Biochemist: Which surface does this antibody Fv cover on its target, an antibiotic biosynthesis monooxygenase from Desulfobacterales? Here are the sequences.

Target: MVGLELRILLEKEKRKEFLQAFDLLSKPQDKNDACVQKTLYENVGEDGRFIWVERWKDLKALKNYLISDHYRSLLGVIEVLGELEDMQLVEFKASFDH

Starting design: VH: EVQLVESGGGLVQPGGSLRLSCAASGFDLGGFIVHWVRQAPGKGLEWVARIIYQGNSPRYADSVKGRFTISADTSKNTAYLQMNSLRAEDTAVYYCSRYLNINNKISDVWGQGTLVTVSS VL: DIQMTQSPSSLSASVGDRVTITCRASQDINTKVAWYQQKPGKAPKLLIYSTSTLQSGVPSRFSGSRSGTDFTLTISSLQPEDFATYYCQQSRFTAWTFGQGTKVEIK

Predicted complex (target, then binder):
Amino acid sequence: MVGLELRILLEKEKRKEFLQAFDLLSKPQDKNDACVQKTLYENVGEDGRFIWVERWKDLKALKNYLISDHYRSLLGVIEVLGELEDMQLVEFKASFDH
Amino acid sequence: EVQLVESGGGLVQPGGSLRLSCAASGFDLGGFIVHWVRQAPGKGLEWVARIIYQGNSPRYADSVKGRFTISADTSKNTAYLQMNSLRAEDTAVYYCSRYLNINNKISDVWGQGTLVTVSS
Amino acid sequence: DIQMTQSPSSLSASVGDRVTITCRASQDINTKVAWYQQKPGKAPKLLIYSTSTLQSGVPSRFSGSRSGTDFTLTISSLQPEDFATYYCQQSRFTAWTFGQGTKVEIK
């Protein structure tokens, strides 16, 4: 299992629009069963800062996503409403039995 | 090996154009962020531009806005810096860089640089 | 734009000396400061990110700290391979800003 974390700085007064975009982009419409979870975190201490988190089954699935139209749409939303400040990949260990 | 290789530098007259290339090997540039940073001879580092590779989301330093265009070619795993209306102050070594956090450790990849000289 | 004011512009030191380089940000940038080392003819090498986190493979004699908008790179015991130019860099905002550099020379 692998994770993608996007650190986002929104333009002033774009919070409501961004939350609406997250709701739309996190809907399970084009169910890619390789994407396990999408979660949005807001930094309470720093106005306008968010972390968009996705969990994927494996690195191959994540790499295919990073070149996909779905990911391009997400980046387009971020560009319109703010900017991408940082990107982080997280590799999770297998279960204890591994 | 993860590598970035810049190319396309050279001597050009003021008002001329050059296109720099940043070719990646050992990894896909994917949706990652690619930066261009330049260094004039004997001077410090200056950020120039960045693009989110797949998303075509460019940002530029004020000193190059309107003259430089950063772009990507997904079929060649390569990012580009198109430099138009070149000026003497654009003379520098141009580096490309990919900065990525993996498990709270930074994977910082820089190319070797390519020299651009703008002179009569 | 964020200005990063780095000092000193150069210093001379002997092997074994403690060296301190400072960088002041023109506004709050939280902990979003990196430090780079550059040797002549080479690309910059990341030493420290997020103010105080050592990059993998960087010797423990390098350290970073913060007080408000003042950031410090410290080399606790200067070694012959540490003679280089050092740059601070802010990454709080997309338009990265570098300090003007500090050249560390052998005395």
């Amino acid at each position: 299992m692998v994770g993608l974390e996007l650190r986002i700085l929104l333009e002033k007064e774009k919070r409501k629009e961004f939350l609406q975009a997250f709701d739309l982009l996190s809907k399970p419409q084009d169910k890619n069963d390789a994407c396990v979870q999408k979660t949005l975190y807001e930094n309470v201490g720093e106005d306008g800062r968010f972390i968009w988190v996705e969990r994927w089954k494996d690195l191959k699935a994540l790499k295919n996503y990073l070149i996909s139209d779905h990911y391009r749409s997400l980046l387009g939303v971020i560009e319109v409403l703010g900017e991408l400040e940082d990107m982080q990949l997280v590799e999770f260990k297998a279960s204890f039995d591994h | 090996e993860v590598q970035l290789v810049e190319s396309g530098g050279g001597l050009v007259q003021p008002g001329g154009s050059l296109r720099l290339s940043c070719a990646a090997s050992g990894f896909d540039l994917g949706g990652f962020i690619v930066h261009w940073v330049r260094q004039a001879p004997g001077k410090g580092l200056e950020w120039v531009a960045r693009i989110i590779y797949q998303g075509n989301s460019p940002r530029y330093a004020d000193s190059v806005k309107g003259r430089f265009t950063i772009s990507a070619d997904t079929s060649k795993n390569t990012a580009y810096l198109q430099m138009n209306s070149l000026r003497a102050e654009d003379t520098a070594v141009y580096y490309c860089s990919r900065y990525l956090n993996i498990n709270n450790k930074i994977s910082d990849v820089w190319g070797q640089g390519t020299l651009v000289t703008v002179s009569s | 734009d964020i200005q990063m004011t780095q000092s000193p512009s150069s210093l001379s030191a002997s092997v074994g000396d403690r060296v301190t380089i400072t960088c002041r940000a023109s506004q709050d940038i939280n902990t979003k400061v990196a430090w780079y080392q550059q040797k002549p003819g080479k690309a910059p090498k990341l030493l420290i990110y997020s103010t105080s986190t050592l990059q993998s493979g960087v010797p423990s004699r390098f350290s970073g700290s913060r007080s408000g908008t003042d950031f410090t790179l410290t080399i606790s015991s200067l070694q012959p391979e540490d003679f280089a130019t050092y740059y601070c860099q802010q990454s709080r905002f997309t338009a990265w800003t570098f300090g003007q550099g500090t050249k560390v020379e052998i005395k």

Structural biologist: It covers a stretch of strand from E83 to E91, where acidic and hydrophobic side chains mingle, along with neighboring strands, a loop bearing E46, and a helical face including L66, I67 and L75. Every structure and outcome here is computed, and none reflects a measured affinity. Numbering is sequential along each chain. Antibody residues carry HC for heavy chain or LC for light chain, and residues without a prefix are the target's.

Biochemist: The first round pairs LC F93R with LC T94A, both in CDR-L3. How do they fare?

Structural biologist: Together they are expected to help, and both enter the running best. LC F93 lies against L9, and the arginine keeps that contact while adding a salt bridge to E83. LC A94 gives up threonine's side-chain hydrogen bond to E83 but keeps the backbone one and packs against that residue. HC R50 also gains a hydrogen bond to the L84 backbone. A positive charge plausibly suits this acidic patch, though neither mutation can take the credit alone.

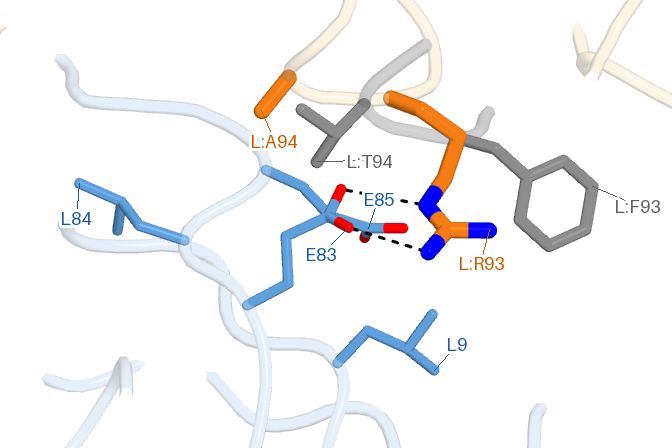
LC F93R and LC T94A near L9, E83, L84 and E85, with old side chains in gray, new ones in orange and target residues in blue. Here and below, any dashes link polar atoms that lie close in one sampled model; a bond that most other predictions lack is treated as absent in the text.

Biochemist: What about LC R92L, in the same loop?

Structural biologist: It ranks lower than the running best. LC R92 forms a salt bridge with E46, despite sitting near the like-charged R49, whereas leucine finds no lasting partner. The bridge seems worth more than any relief from repulsion.

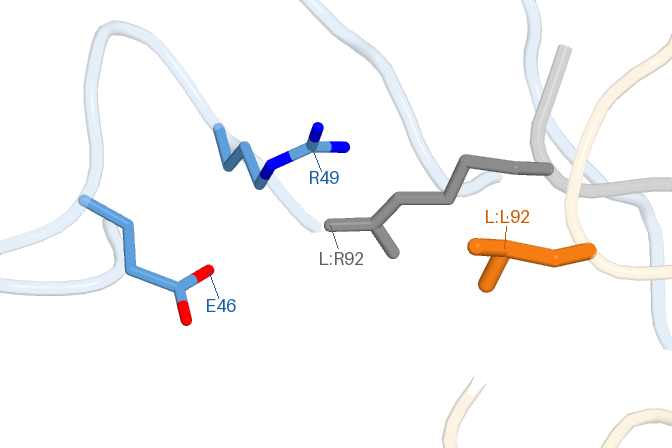
LC R92L with the target's E46 and R49.

Biochemist: And LC R93K, which keeps the charge?

Structural biologist: That is predicted to diminish binding. Lysine holds neither the L9 contact nor the E83 salt bridge, and the bond from HC R50 to L84 disappears too. Charge alone looks insufficient, perhaps because arginine's longer reach and flat guanidinium group let it pack and pair at once.

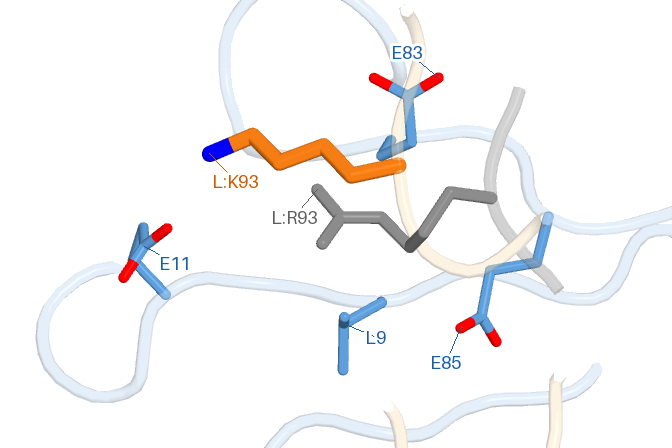
LC R93K with L9, E11, E83 and E85.

Biochemist: Over in CDR-H3, what does HC N101P do?

Structural biologist: It is predicted to be severely damaging. HC N101 rests against Q88 and makes a backbone-to-backbone hydrogen bond with L89. With proline, the complex cannot be placed reliably. Proline lacks an amide hydrogen and restricts the backbone, either of which could spoil pairing with the target's strand.

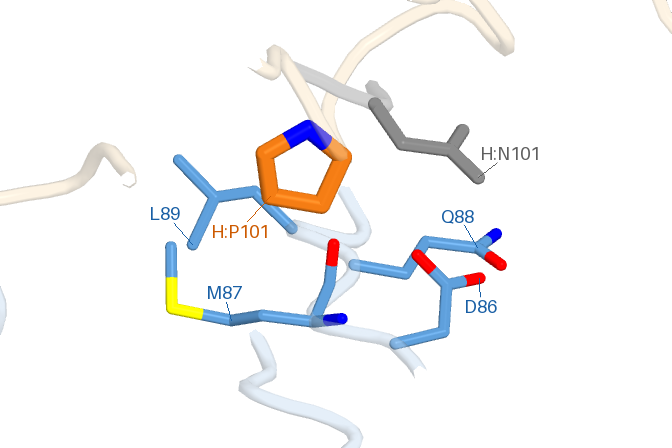
HC N101P, laid onto the earlier design's pose, beside D86, M87, Q88 and L89.

Biochemist: How does HC N104D, further along that loop, compare?

Structural biologist: It ranks far lower. The asparagine hydrogen-bonds to Q88, while the aspartate variant has no trustworthy pose. Aspartate is nearly the same size, but its side chain cannot donate a hydrogen bond and brings negative charge toward an acidic surface. Either might explain the drop.

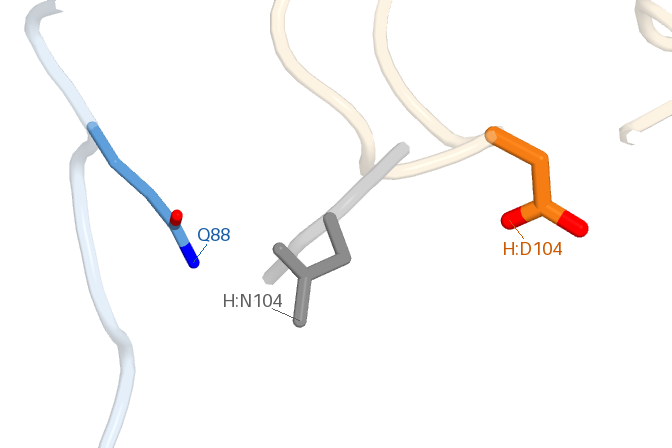
HC N104D, laid onto the earlier design's pose, beside Q88.

Biochemist: Back in CDR-L3, what happens with LC R92P?

Structural biologist: Proline is expected to hurt. The E46 salt bridge goes with nothing in its place. LC R93 also loses its packing on L9, and LC A94 its packing on E83, suggesting that the disturbance spreads along the loop.

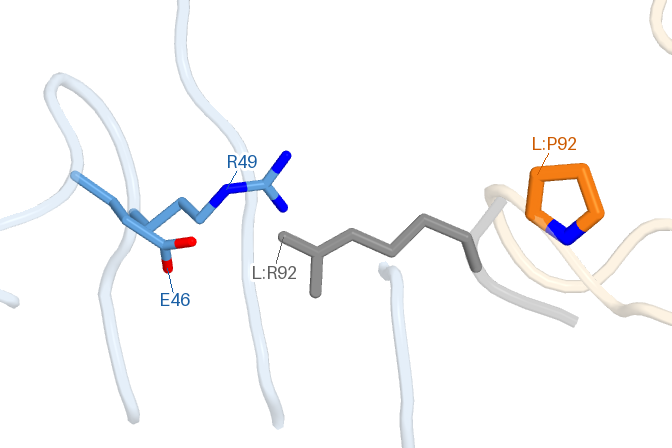
LC R92P with E46 and R49.

Biochemist: Suppose HC N104T and LC R93N come together.

Structural biologist: The pair is predicted to be harmful. It replaces one side chain that bonds to Q88 and another that engages L9 and E83. The resulting pose is too uncertain to read new contacts from, and the blame cannot be divided between the mutations.

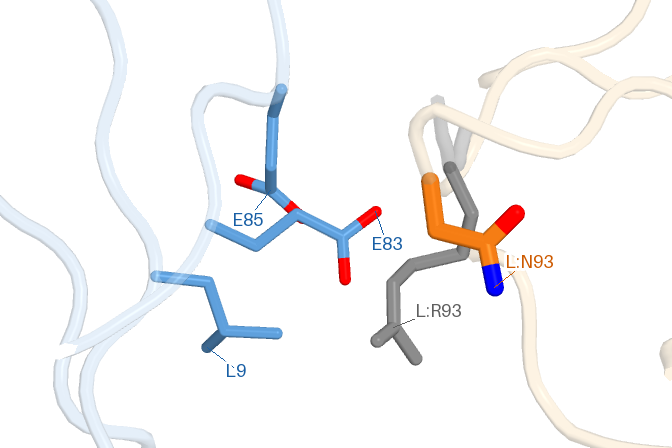
LC R93N with L9, E83 and E85.

Biochemist: What is the prediction for HC N103H, in CDR-H3?

Structural biologist: It is expected to hurt badly. HC N103 pairs its backbone with that of L89, packs against V90 and hydrogen-bonds to the E91 backbone. Histidine leaves no dependable model of the complex. My inference is that a bulkier ring cannot reproduce the small amide's fit against the strand.

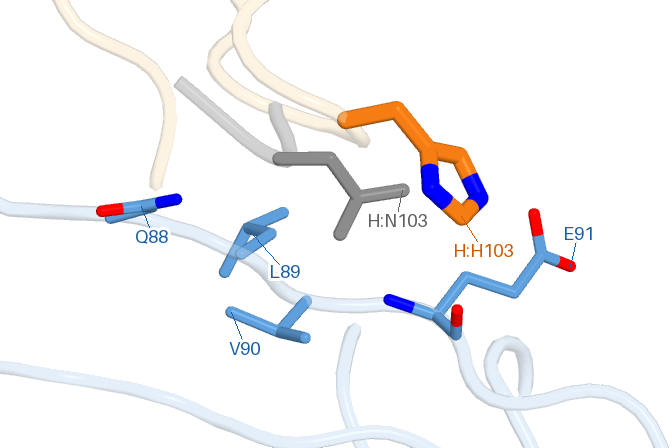
HC N103H with Q88, L89, V90 and E91.

Biochemist: And HC N101R, in that same loop?

Structural biologist: It is predicted to boost binding and joins the running best. Arginine preserves asparagine's Q88 packing and L89 backbone bond, then adds a backbone bond to M87 and a salt bridge to D86. Those gains apparently outweigh the nearby positive charge of R7 and the loss of LC K32's own bridge to D86. Unlike proline, arginine offers a new partner while leaving the backbone free to pair.

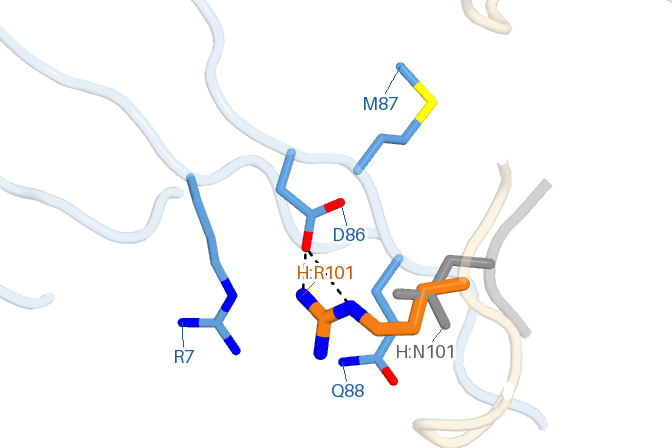
HC N101R with R7, D86, M87 and Q88.

Biochemist: Turning to CDR-H1, how does HC G31I do?

Structural biologist: It is predicted to be advantageous, so it is carried forward. Glycine offers only a backbone hydrogen bond to Y71. Isoleucine trades that for packing against K63, L66 and L89, while neighboring HC F32 loses its contacts with L66, M87 and L89. LC K32 also regains D86. The branched hydrocarbon probably suits this greasy patch between helix and strand, although the change involves rearranging contacts as well as adding them.

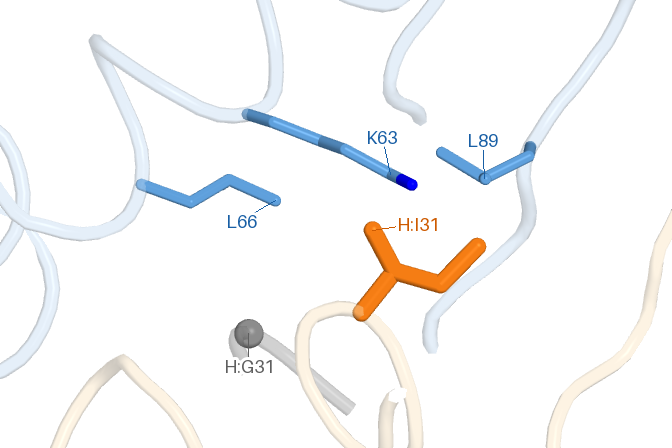
HC G31I with K63, L66 and L89, the old binder laid onto the new pose.

Biochemist: What about HC D28S, nearby?

Structural biologist: It is predicted to be tolerated, with no real gain, so the running best keeps aspartate. That side chain only grazes K63, and serine makes no persistent contact. The position appears peripheral.

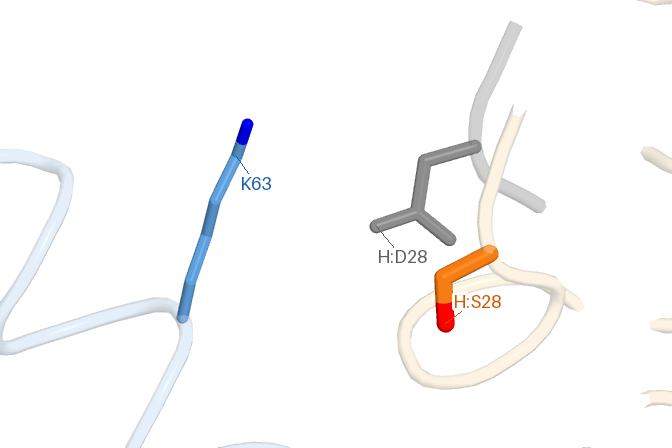
HC D28S with K63.

Biochemist: How does HC L100I, in CDR-H3, turn out?

Structural biologist: It ranks lower. Both isomers pack against M87 and L89, so the local contacts do not explain the difference. Elsewhere, some polar contacts appear, while HC R50 loses its L84 bond and HC R59 its packing on E83. Branching closer to the backbone may shift how the antibody sits.

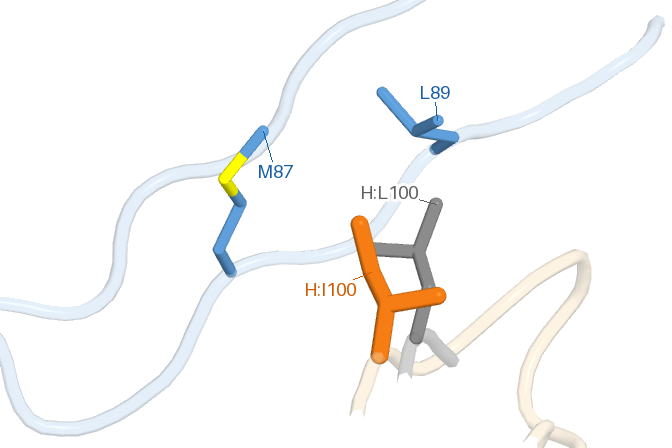
HC L100I with M87 and L89.

Biochemist: And LC S91R, in CDR-L3?

Structural biologist: This one is predicted to be harmless but no improvement, and it is not kept. Serine just brushes E85, and arginine finds no stable partner. HC Y99 gains a hydrogen bond to D86 as LC K32 loses its bridge there. Being near acidic residues does not seem enough to make an arginine useful.

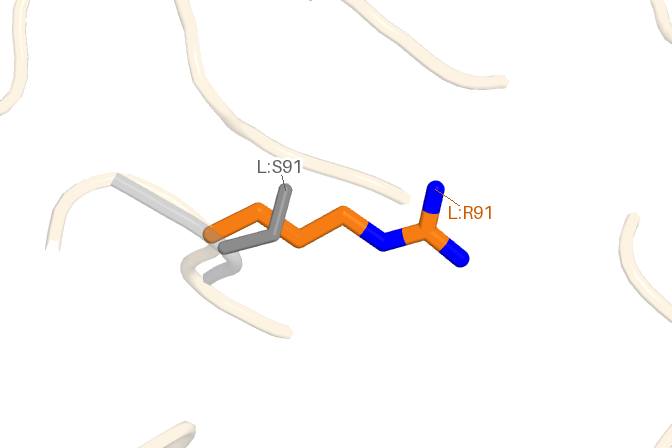
LC S91R, with no target residue close enough to be drawn.

Biochemist: What if that side chain is removed, with LC S91G?

Structural biologist: It ranks about level with the running best, which retains serine. The faint E85 contact vanishes, and the bridge from LC K32 to D86 drops out again. With both large and small replacements accepted, this position probably contributes little.

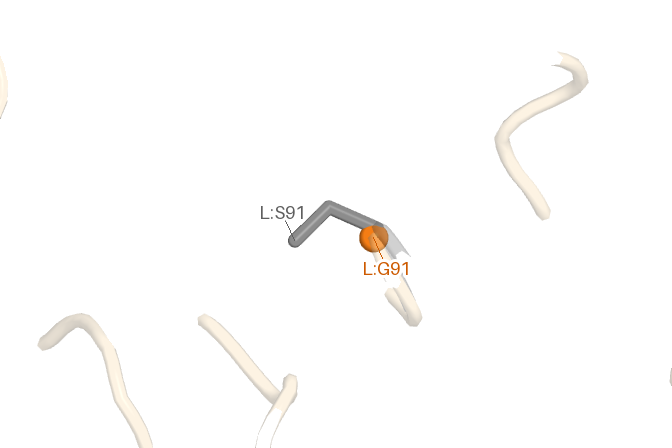
LC S91G, with no target residue near enough to show.

Biochemist: Moving to CDR-H2, what does HC I52Y do?

Structural biologist: Tyrosine is predicted to diminish binding. Isoleucine nestles against L75 and L84, spanning helix and strand. The ring keeps L84 and reaches M87 but lets go of L75, so a compact aliphatic side chain seems the better fit.

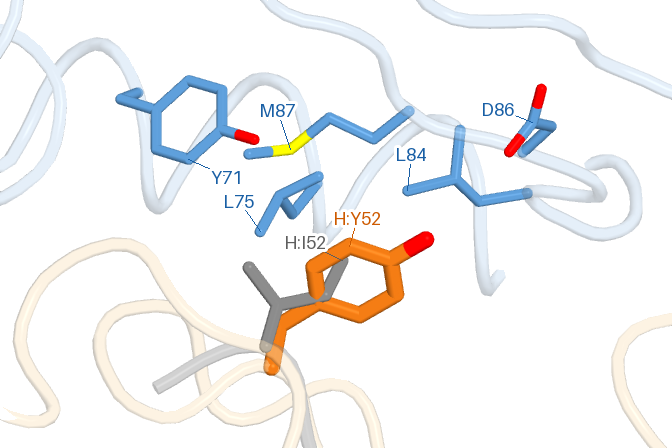
HC I52Y with Y71, L75, L84, D86 and M87.

Biochemist: And HC Q54S, in the same loop?

Structural biologist: It is predicted to be helpful and becomes part of the running best. Glutamine lies against L66 and I67. Serine keeps L66, gives up I67, and hydrogen-bonds to R72 through its own backbone, while HC R50 gains a salt bridge with E79. The smaller side chain may let the loop settle more favorably against the helical face.

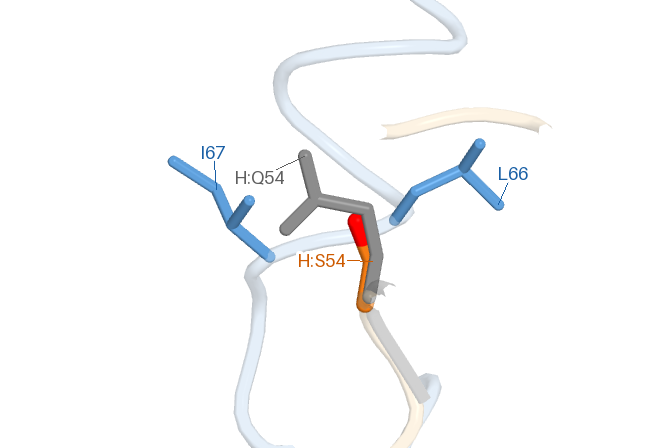
HC Q54S with L66 and I67.

Biochemist: How does LC R92T fare in CDR-L3?

Structural biologist: It is expected to hurt. In the running best, LC R92 bridges to E46 and also packs against R49. Threonine does neither and merely skims E85, while LC R93 loses a salt bridge to E85. A short, neutral side chain seems unable to cover the distance.

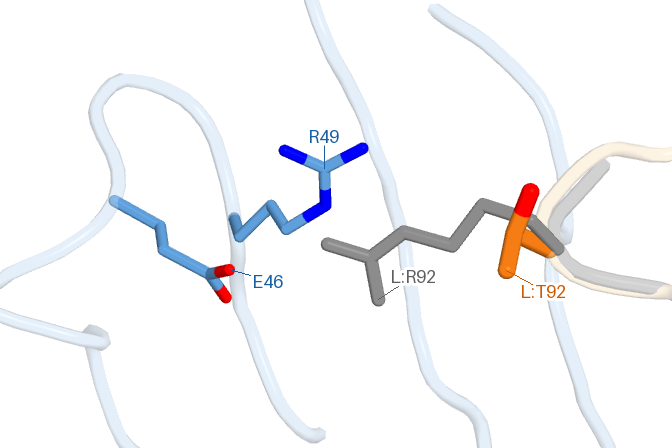
LC R92T with E46 and R49.

Biochemist: What about LC R92K?

Structural biologist: Lysine ranks lower too. It stays near the positive charge of R49 but loses both the packing there and the E46 bridge, and HC S54 loses its bond to R72. All four replacements tried here forfeit E46, which points to a need for arginine's particular reach and shape.

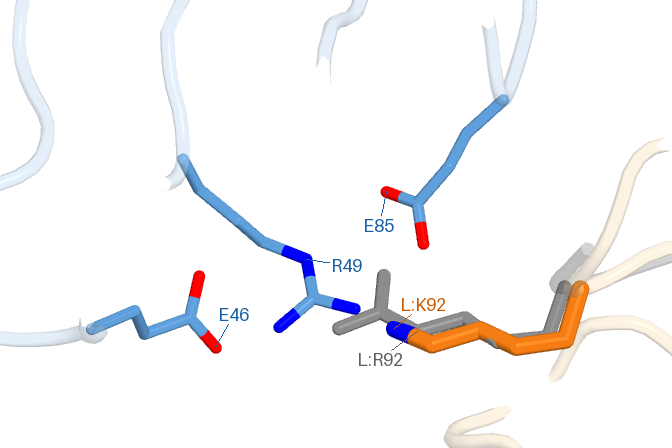
LC R92K with E46, R49 and E85.

Biochemist: Which design comes out best overall?

Structural biologist: The one combining HC G31I, HC Q54S, HC N101R, LC F93R and LC T94A. It ranks far higher than the starting design, and its interface is predicted with confidence.

Final design: VH: EVQLVESGGGLVQPGGSLRLSCAASGFDLGIFIVHWVRQAPGKGLEWVARIIYSGNSPRYADSVKGRFTISADTSKNTAYLQMNSLRAEDTAVYYCSRYLRINNKISDVWGQGTLVTVSS VL: DIQMTQSPSSLSASVGDRVTITCRASQDINTKVAWYQQKPGKAPKLLIYSTSTLQSGVPSRFSGSRSGTDFTLTISSLQPEDFATYYCQQSRRAAWTFGQGTKVEIK

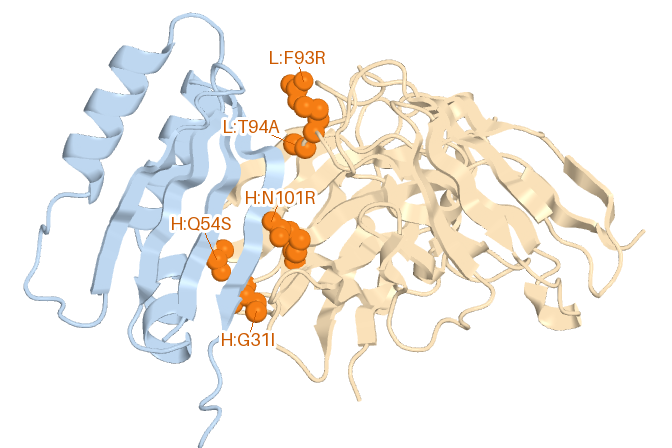
The whole final complex, with the target in pale blue, the binder in pale orange and side chains that differ from the start as orange spheres.

Biochemist: So what does this target want from a binder?

Structural biologist: The predictions favor a CDR-H3 that pairs with the target's strand, with hydrophobic packing and well-placed arginines around it. HC R101 and HC N103 both make backbone bonds to L89, and the arginine also reaches D86. Asparagine is preferred at HC 103 and HC 104, beside E91 and Q88.

The hydrophobic patch favors aliphatic side chains of the right shape: HC I31 against K63 and L66, HC I52 against L75, L84 and M87, and HC L100 against M87 and L89. Next to L66 and R72, a small serine at HC 54 ranks above glutamine.

The acidic residues favor arginine wherever it can form a salt bridge. LC R92 meets E46, and LC R93 meets E83 and E85, with LC A94 alongside. HC R50 and HC R59 both pair with E79, although neither is varied here. HC 28 and LC 91 offer little with the substitutions tried.

The predictions argue most strongly against proline at HC 101, histidine at HC 103 and aspartate at HC 104. They also disfavor tyrosine at HC 52 and seemingly conservative swaps, namely isoleucine at HC 100 and lysine at LC 92 or LC 93.